The target was a DinB-like domain-containing protein from Actinomycetes: MTVTAEAPAQPLTTHFLHHFDLAYGMVLELAEDFDNETARLAPAPHKPLVWFLGHLICATDYFSTLHQGTESLVTEEFSRHYAGNDNNDWSWGPSLAEMIELYQQVHARMRAFVAGLRPEDLDSESPLEPFGDDRLKNLGKALSIIQMHDAYHCGQIGCLRVALGKPVPF

The starting design was a 78-residue minibinder: SKYNGLLEKLKKALLRAAKKNGGSEPLKNLAKEVQMAIDDPDVTDEEVKDVIEVIFAYLSLMGGDDKEVWDLIHDILS

Predicted structure:
């Protein structure tokens, strides 16, 4: 006996929200046993934890500024050190505790943005669409990419942890 | 705009980066957007910065690693 009409499917915006929270929690867990000195260790060929945090902060911050029109939460000097994969000066920067706080701030803003989205908003044009990259052609695809970006770097932090002799918690 | 010298250098750096990355169509498209800003007689300095901010966000997300490109972007945005 079929009892009911199907319950409404969970909207994709709920899945994005869950995945952003999951990635955030994973980064915090992976960073939990570092201190300010060990966060700057970069055994070849790995980037140090401070680069991963700074890079994730920059990517999340600028995604939000473009899609929401909000002001950046990072300084230009911060961006010069962390936004690209081209800098090797790890002695500069905020303390690990300050980096974690900033990561919390950019996450909270992104989370609030995603939580306010309607499912139909995912089809809206992304500012990144004109560059001919189909992976960024609308907001939903752009959210998928930044979500994959976060997971990709979690994996790299896991590899860094192994190189540093740290346990991998998951 | 007052950025045309830097924009010419950025366009060239993006095209070199595209060649280094297998003729990357996305990098060529970024260079094309920069050229449009160079060619637009009505573009404002602020509109140029807006275009460069989008290019910056794209490269940050997609793993851009070319130092010359990044340096030029930061010089324009500073």
């Amino acid at each position: 006996m079929t009892v009911t009409a199907e319950a409404p499917a969970q909207p994709l915006t709920t899945h994005f929200l869950h995945h952003f929270d999951l990635a955030y929690g994973m980064v915090l867990e992976l960073a939990e046993d570092f201190d300010n000195e060990t966060a700057r260790l970069a055994p070849a060929p790995h980037k140090p934890l401070v680069w991963f945090l700074g890079h994730l902060i920059c990517a999340t911050d600028y995604f939000s500024t473009l899609h929401q029109g909000t002001e950046s939460l990072v300084t230009e000097e911060f961006s010069r050190h962390y936004a690209g994969n081209d800098n090797n000066d790890w002695s500069w920067g905020p303390s690990l505790a300050e980096m974690i706080e900033l990561y919390q701030q950019v996450h909270a803003r992104m989370r609030a943005f995603v939580a306010g989205l309607r499912p139909e908003d995912l089809d809206s044009e992304s500012p990144l669409e004109p560059f001919g990259d189909d992976r960024l052609k609308n907001l939903g695809k752009a959210l998928s990419i930044i979500q994959m970006h976060d997971a990709y770097h979690c994996g790299q932090i896991g590899c860094l942890r192994v190189a540093l002799g740290k346990p991998v918690p998951f | 705009s007052k950025y045309n010298g830097l924009l010419e250098k950025l366009k060239k750096a993006l095209l070199r980066a595209a060649k280094k990355n297998g003729g990357s169509e996305p990098l060529k498209n970024l260079a094309k957007e920069v050229q449009m800003a160079i060619d637009d007689p009505d573009v404002t300095d602020e509109e140029v910065k807006d275009v460069i901010e989008v290019i910056f966000a794209y490269l940050s997300l997609m793993g851009g690693d070319d130092k010359e490109v990044w340096d030029l972007i930061h010089d324009i945005l500073s």

The site combined helices and loops. The target's helices offered Tyr62, Leu66 and Ile146 to the binder's third helix, while a target loop presented Phe131 to the second and third. The binder's fourth helix met a more polar stretch of the target, including Ser79, Arg80 and Asp86. All structures and binding effects here were computed predictions, not measurements. Each mutant was built on the best design so far, the incumbent, and compared with it.

## Lysine 67 to histidine

The binder with lysine 67 changed to histidine was predicted to match the incumbent. On helix 4, lysine had only grazed the target's Asp86, whereas histidine packed against it and hydrogen-bonded to its side chain and backbone. The closer contact brought no evident advantage, and lysine stayed.

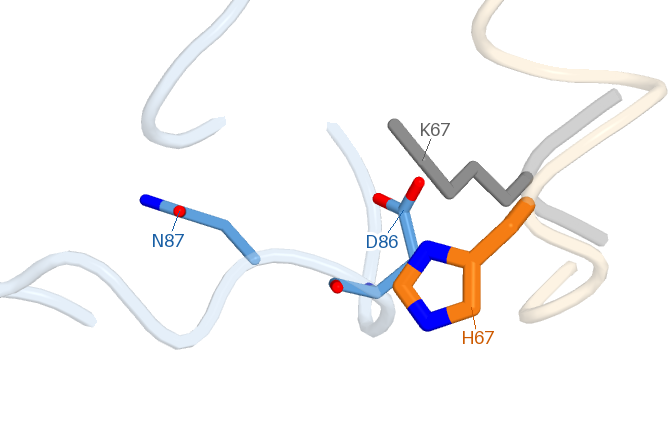
Lysine 67 (gray) to histidine (orange), with the target's Asp86 and Asn87 in blue. The close-ups each come from a single predicted structure, whose polar contacts are dashed; the text goes by what most predictions agree on, which may be fewer bonds.

## Proline 26 and leucine 77

Here's the takeaway for proline 26 to arginine with leucine 77 to isoleucine: predicted binding held steady. On helix 2, arginine traded proline's faint contact with the target's Phe131 for a place near the similarly charged Arg135. On helix 4, isoleucine lost a light touch on the target's Glu76, which the binder's Ser78 contacted instead. Neither mutation was kept.

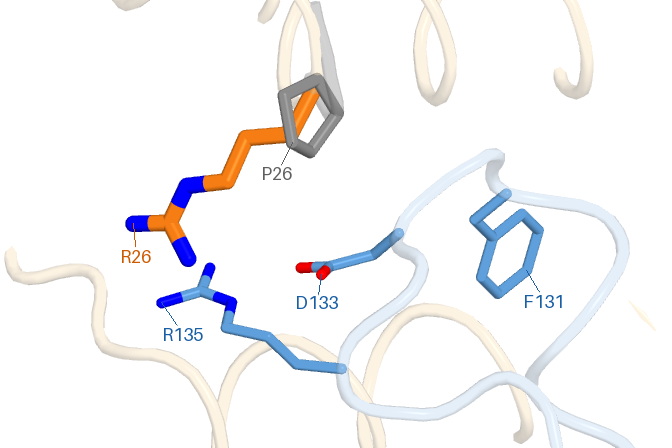
Proline 26 to arginine, with the target's Phe131, Asp133 and Arg135.

## Proline 26 and aspartate 75

In the models, proline 26 to tyrosine with aspartate 75 to tyrosine appeared neutral. Tyr26 rested against the target's Asp133, while Tyr75 gave up helix 4's salt bridge to the target's Arg80 and found no lasting partner. Either both changes mattered little or they cancelled out. The incumbent stood.

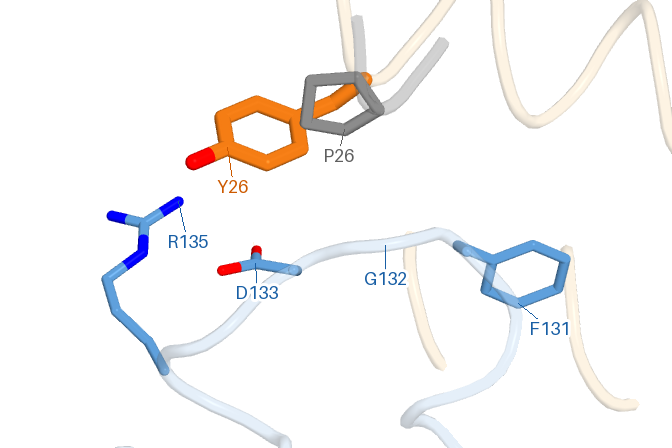
Proline 26 to tyrosine, with the target's Phe131, Gly132, Asp133 and Arg135.

## Methionine 62 to phenylalanine

The mutant carrying methionine 62 to phenylalanine matched the incumbent in predicted binding. From helix 3, methionine had touched the target's Leu136, and the ring also reached Arg135 and Ile145. The binder's Phe56 picked up the target's Ser79 too. There seemed to be room for a ring but no reward, so methionine remained.

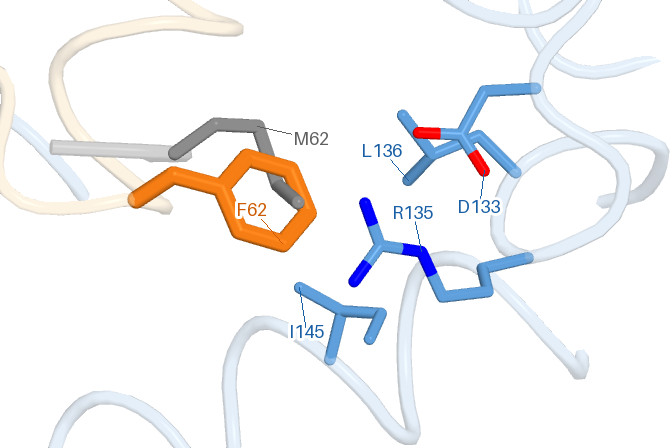
Methionine 62 to phenylalanine, with the target's Arg135, Leu136 and Ile145.

## Tryptophan 70 to asparagine

For tryptophan 70 to asparagine, computed binding held steady. The large ring on helix 4 had lain across the target's Ala83, Gly84 and Asp86. Asparagine touched only Asp86 but hydrogen-bonded to it, and the binder's Ala57 gained contact with the target's Tyr62. These gains may have offset the lost packing. Tryptophan was retained.

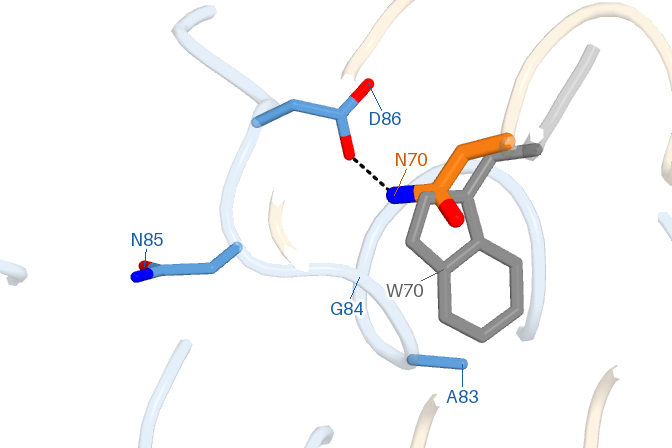
Tryptophan 70 to asparagine, with the target's Ala83 through Asp86.

## Phenylalanine 56 to tyrosine

Per the predictions, phenylalanine 56 to tyrosine appeared neutral. This helix 3 residue still met the target's Tyr62 and Ala83, and added packing and a hydrogen bond with Ser79. A hydroxyl must give up bonds to water to make such a contact, which may explain the tie. The mutation was dropped.

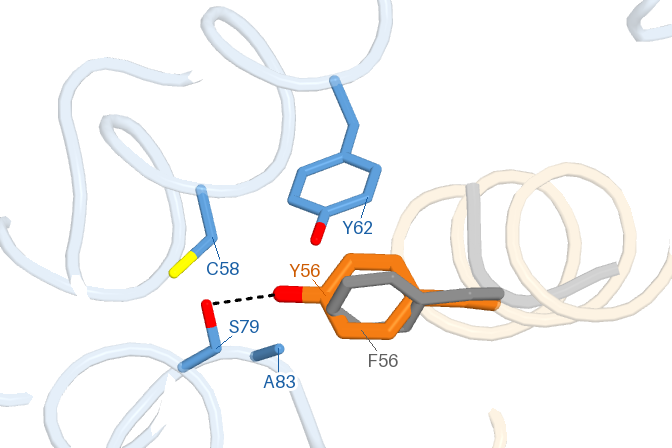
Phenylalanine 56 to tyrosine, with the target's Tyr62, Ser79 and Ala83.

## Proline 26 to tyrosine

The binder with only proline 26 changed to tyrosine was expected to match the incumbent. Where proline had brushed the target's Phe131, tyrosine lay against Asp133 and Arg135. It was not kept, but since it tied with or without the mutation at 75, the binder's Asp75 salt bridge probably contributed little.

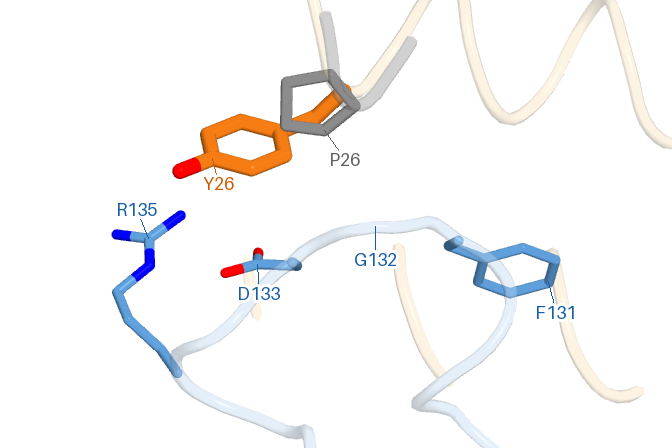
Proline 26 to tyrosine, with the target's Phe131, Asp133 and Arg135.

## Phenylalanine 56 and leucine 61

The takeaway for phenylalanine 56 to aspartate with leucine 61 to phenylalanine: predicted binding deteriorated. On helix 3, Phe56 had contacted the target's Tyr62 and Ala83, and Leu61 its Ile146. The mutant could not be placed reliably, so its contacts offered no explanation. A charge in a greasy patch or an oversized ring could each have been responsible. Both mutations were discarded.

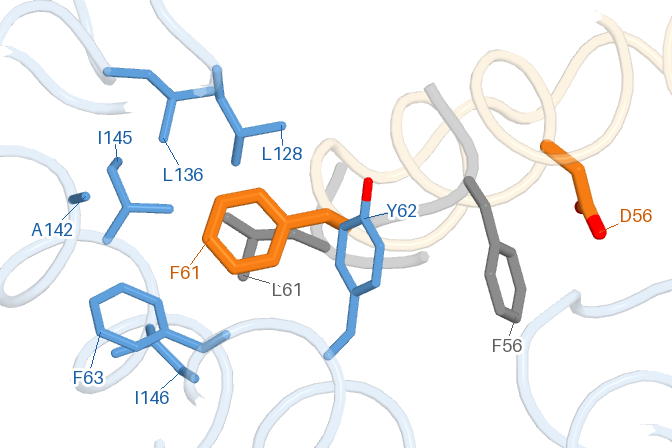
Leucine 61 to phenylalanine and phenylalanine 56 to aspartate, with the target's Tyr62, Ile145 and Ile146.

## Phenylalanine 56 to leucine

In the models, phenylalanine 56 to leucine appeared to boost binding greatly. Leucine held on to the target's Tyr62 and let go of Ala83. A turn along helix 3, the binder's Ser60 now packed against the target's Ala59 and Tyr62, and its backbone hydrogen-bonded to His149. A smaller, still hydrophobic side chain may have let the helix settle as neither aromatic ring had allowed. This mutant became the incumbent.

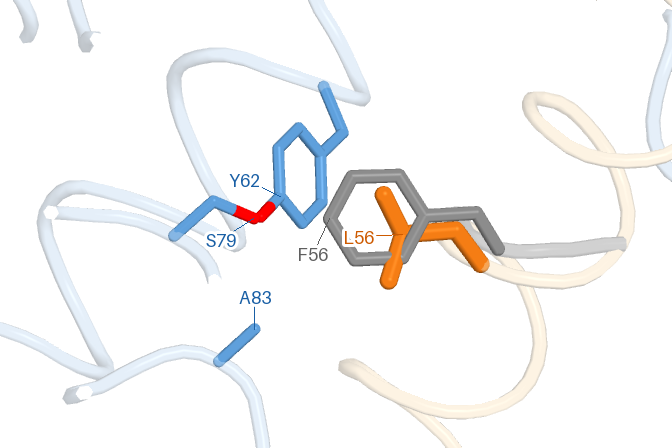
Phenylalanine 56 to leucine, with the target's Tyr62, Ser79 and Ala83.

## Asparagine 29 and methionine 62

The binder combining asparagine 29 to methionine and methionine 62 to tyrosine was predicted to match the new incumbent. On helix 2, Met29 still touched the target's Phe131 but lost the hydrogen bond to its backbone. The new tyrosine kept the target's Leu136 and added Arg135. Hydrogen bonds also appeared from the binder's Gly64 and His74 to the target's Asn85 and Ser79, respectively. Neither mutation was carried forward.

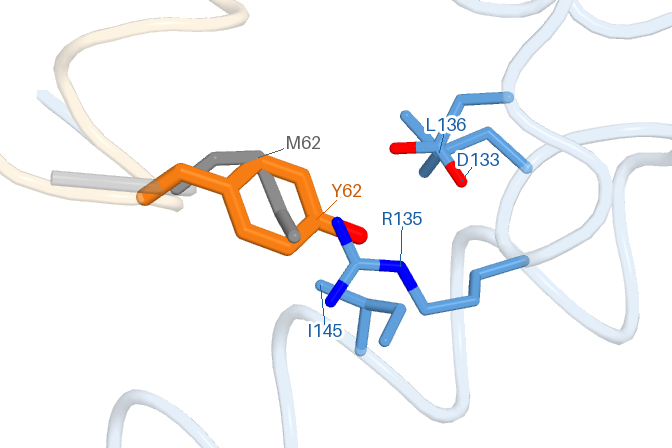
Methionine 62 to tyrosine, with the target's Arg135, Leu136 and Ile145.

## Serine 60 and histidine 74

With serine 60 to leucine and histidine 74 to tryptophan, computed binding deteriorated. Leu60 spread onto the target's His55, Cys58 and Ala83, but its backbone no longer hydrogen-bonded to His55 or His149. On helix 4, Trp74 kept histidine's contacts and added the target's Glu76. Meanwhile the binder's Leu61 lost His149, and Asp75 lost its salt bridge. Extra bulk at either position may have unseated the binder, and the pair was rejected.

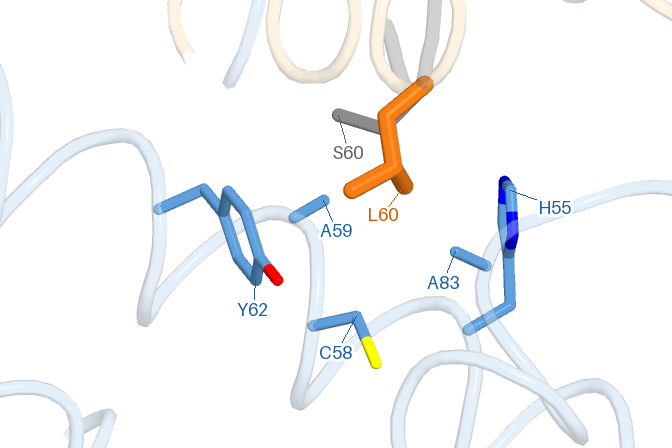
Serine 60 to leucine, with the target's His55, Cys58, Ala59, Tyr62 and Ala83.

## Asparagine 29 and leucine 61

Per the predictions, asparagine 29 to serine with leucine 61 to histidine appeared to compromise binding severely. Serine lost the hydrogen bond to the target's Phe131 and scarcely reached it. Leu61 had nestled against the target's Ile145, Ile146 and His149, but histidine kept only Ile146 and turned to Ala59, bonding to its backbone. Losing Asn29's hydrogen bond had been tolerated earlier, so a polar ring among hydrophobic neighbors was the likelier culprit, though it was not tested alone. The incumbent stood.

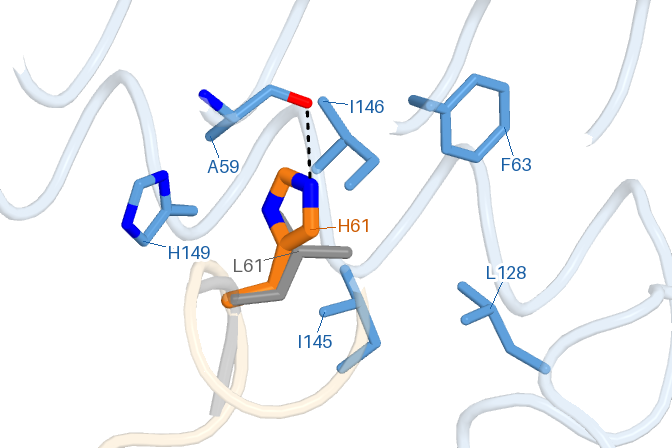
Leucine 61 to histidine, with the target's Ala59, Ile145, Ile146 and His149.

## Valine 54 and serine 60

The mutant pairing valine 54 to lysine with serine 60 to threonine was predicted to outbind the incumbent. On helix 3, lysine kept valine's contacts with the target's Leu66 and Phe131 but lost Leu128. Threonine preserved the backbone hydrogen bonds and extended its packing to the target's Cys58, while the binder's Asp65 left the target's Asn85. Threonine's extra methyl may have filled a small gap, but neither mutation was isolated. Both were carried forward.

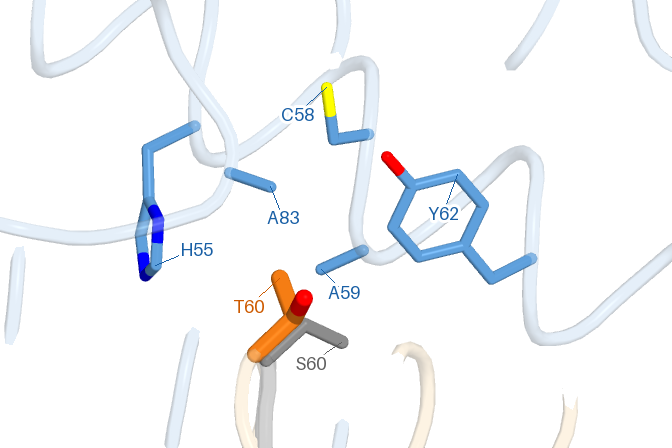
Serine 60 to threonine, with the target's His55, Cys58, Ala59 and Tyr62.

## Proline 26 to alanine

Here's the takeaway for proline 26 to alanine: predicted binding held steady. Proline had only skimmed the target's Asp133, and alanine made no stable contact. Like arginine and tyrosine before it, alanine suggested a tolerant spot on the rim. Proline stayed.

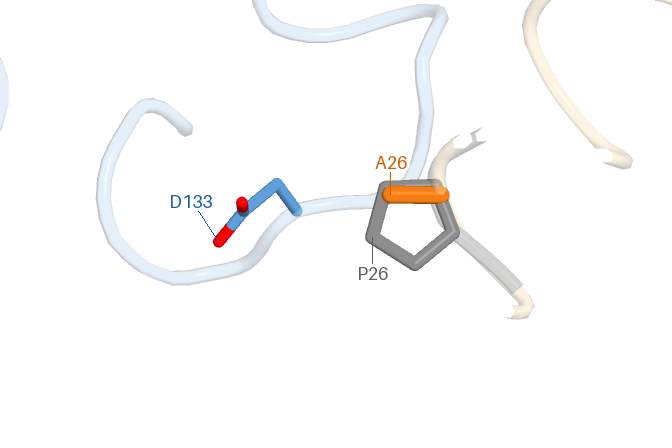
Proline 26 to alanine, with the target's Asp133.

## Leucine 30 to methionine

In the models, leucine 30 to methionine appeared to boost binding. Both side chains pressed on the target's Phe131 from helix 2, and the new contacts lay elsewhere: the binder's Lys54, Met62 and His74 reached the target's Leu128, Ile145 and Glu76, respectively. Flexible, unbranched methionine may have eased the fit across the interface. The mutation was kept.

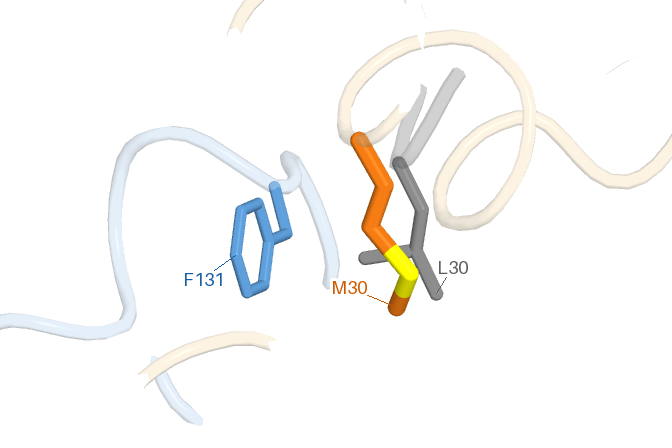
Leucine 30 to methionine, with the target's Phe131.

## What the target favored

The best design carried Met30, Lys54, Leu56 and Thr60, and was predicted to bind far better than the start, with a confidently modeled interface: SKYNGLLEKLKKALLRAAKKNGGSEPLKNMAKEVQMAIDDPDVTDEEVKDVIEKILAYLTLMGGDDKEVWDLIHDILS

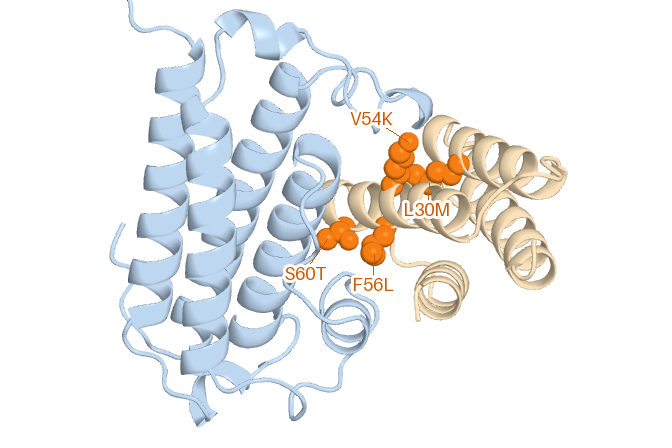
The final complex, with the target pale blue, the binder pale orange and the mutated side chains as orange spheres.

The predictions favored a closely fitted helix 3 with modest side chains: leucine at 56 against the target's Tyr62, threonine at 60 beside Cys58 and Ala59, and leucine at 61 against Ile145, Ile146 and His149. Around the target's Phe131, they favored flexible, hydrophobic methionine at binder position 30. The binder's Asn29, Glu33, Ile55 and Tyr58 completed that cradle, along with Lys54, which was tested only together with Thr60.

Binder positions 26, 62, 67, 70 and 75 tolerated the changes tried without predicted gain. The models argued against aromatic rings at 56 and, from paired mutations only, against a charge at 56, rings at 61, and extra bulk at 60 or 74. Overall, they favored side chains that seemed to let the whole binder settle over those that merely added contacts of their own.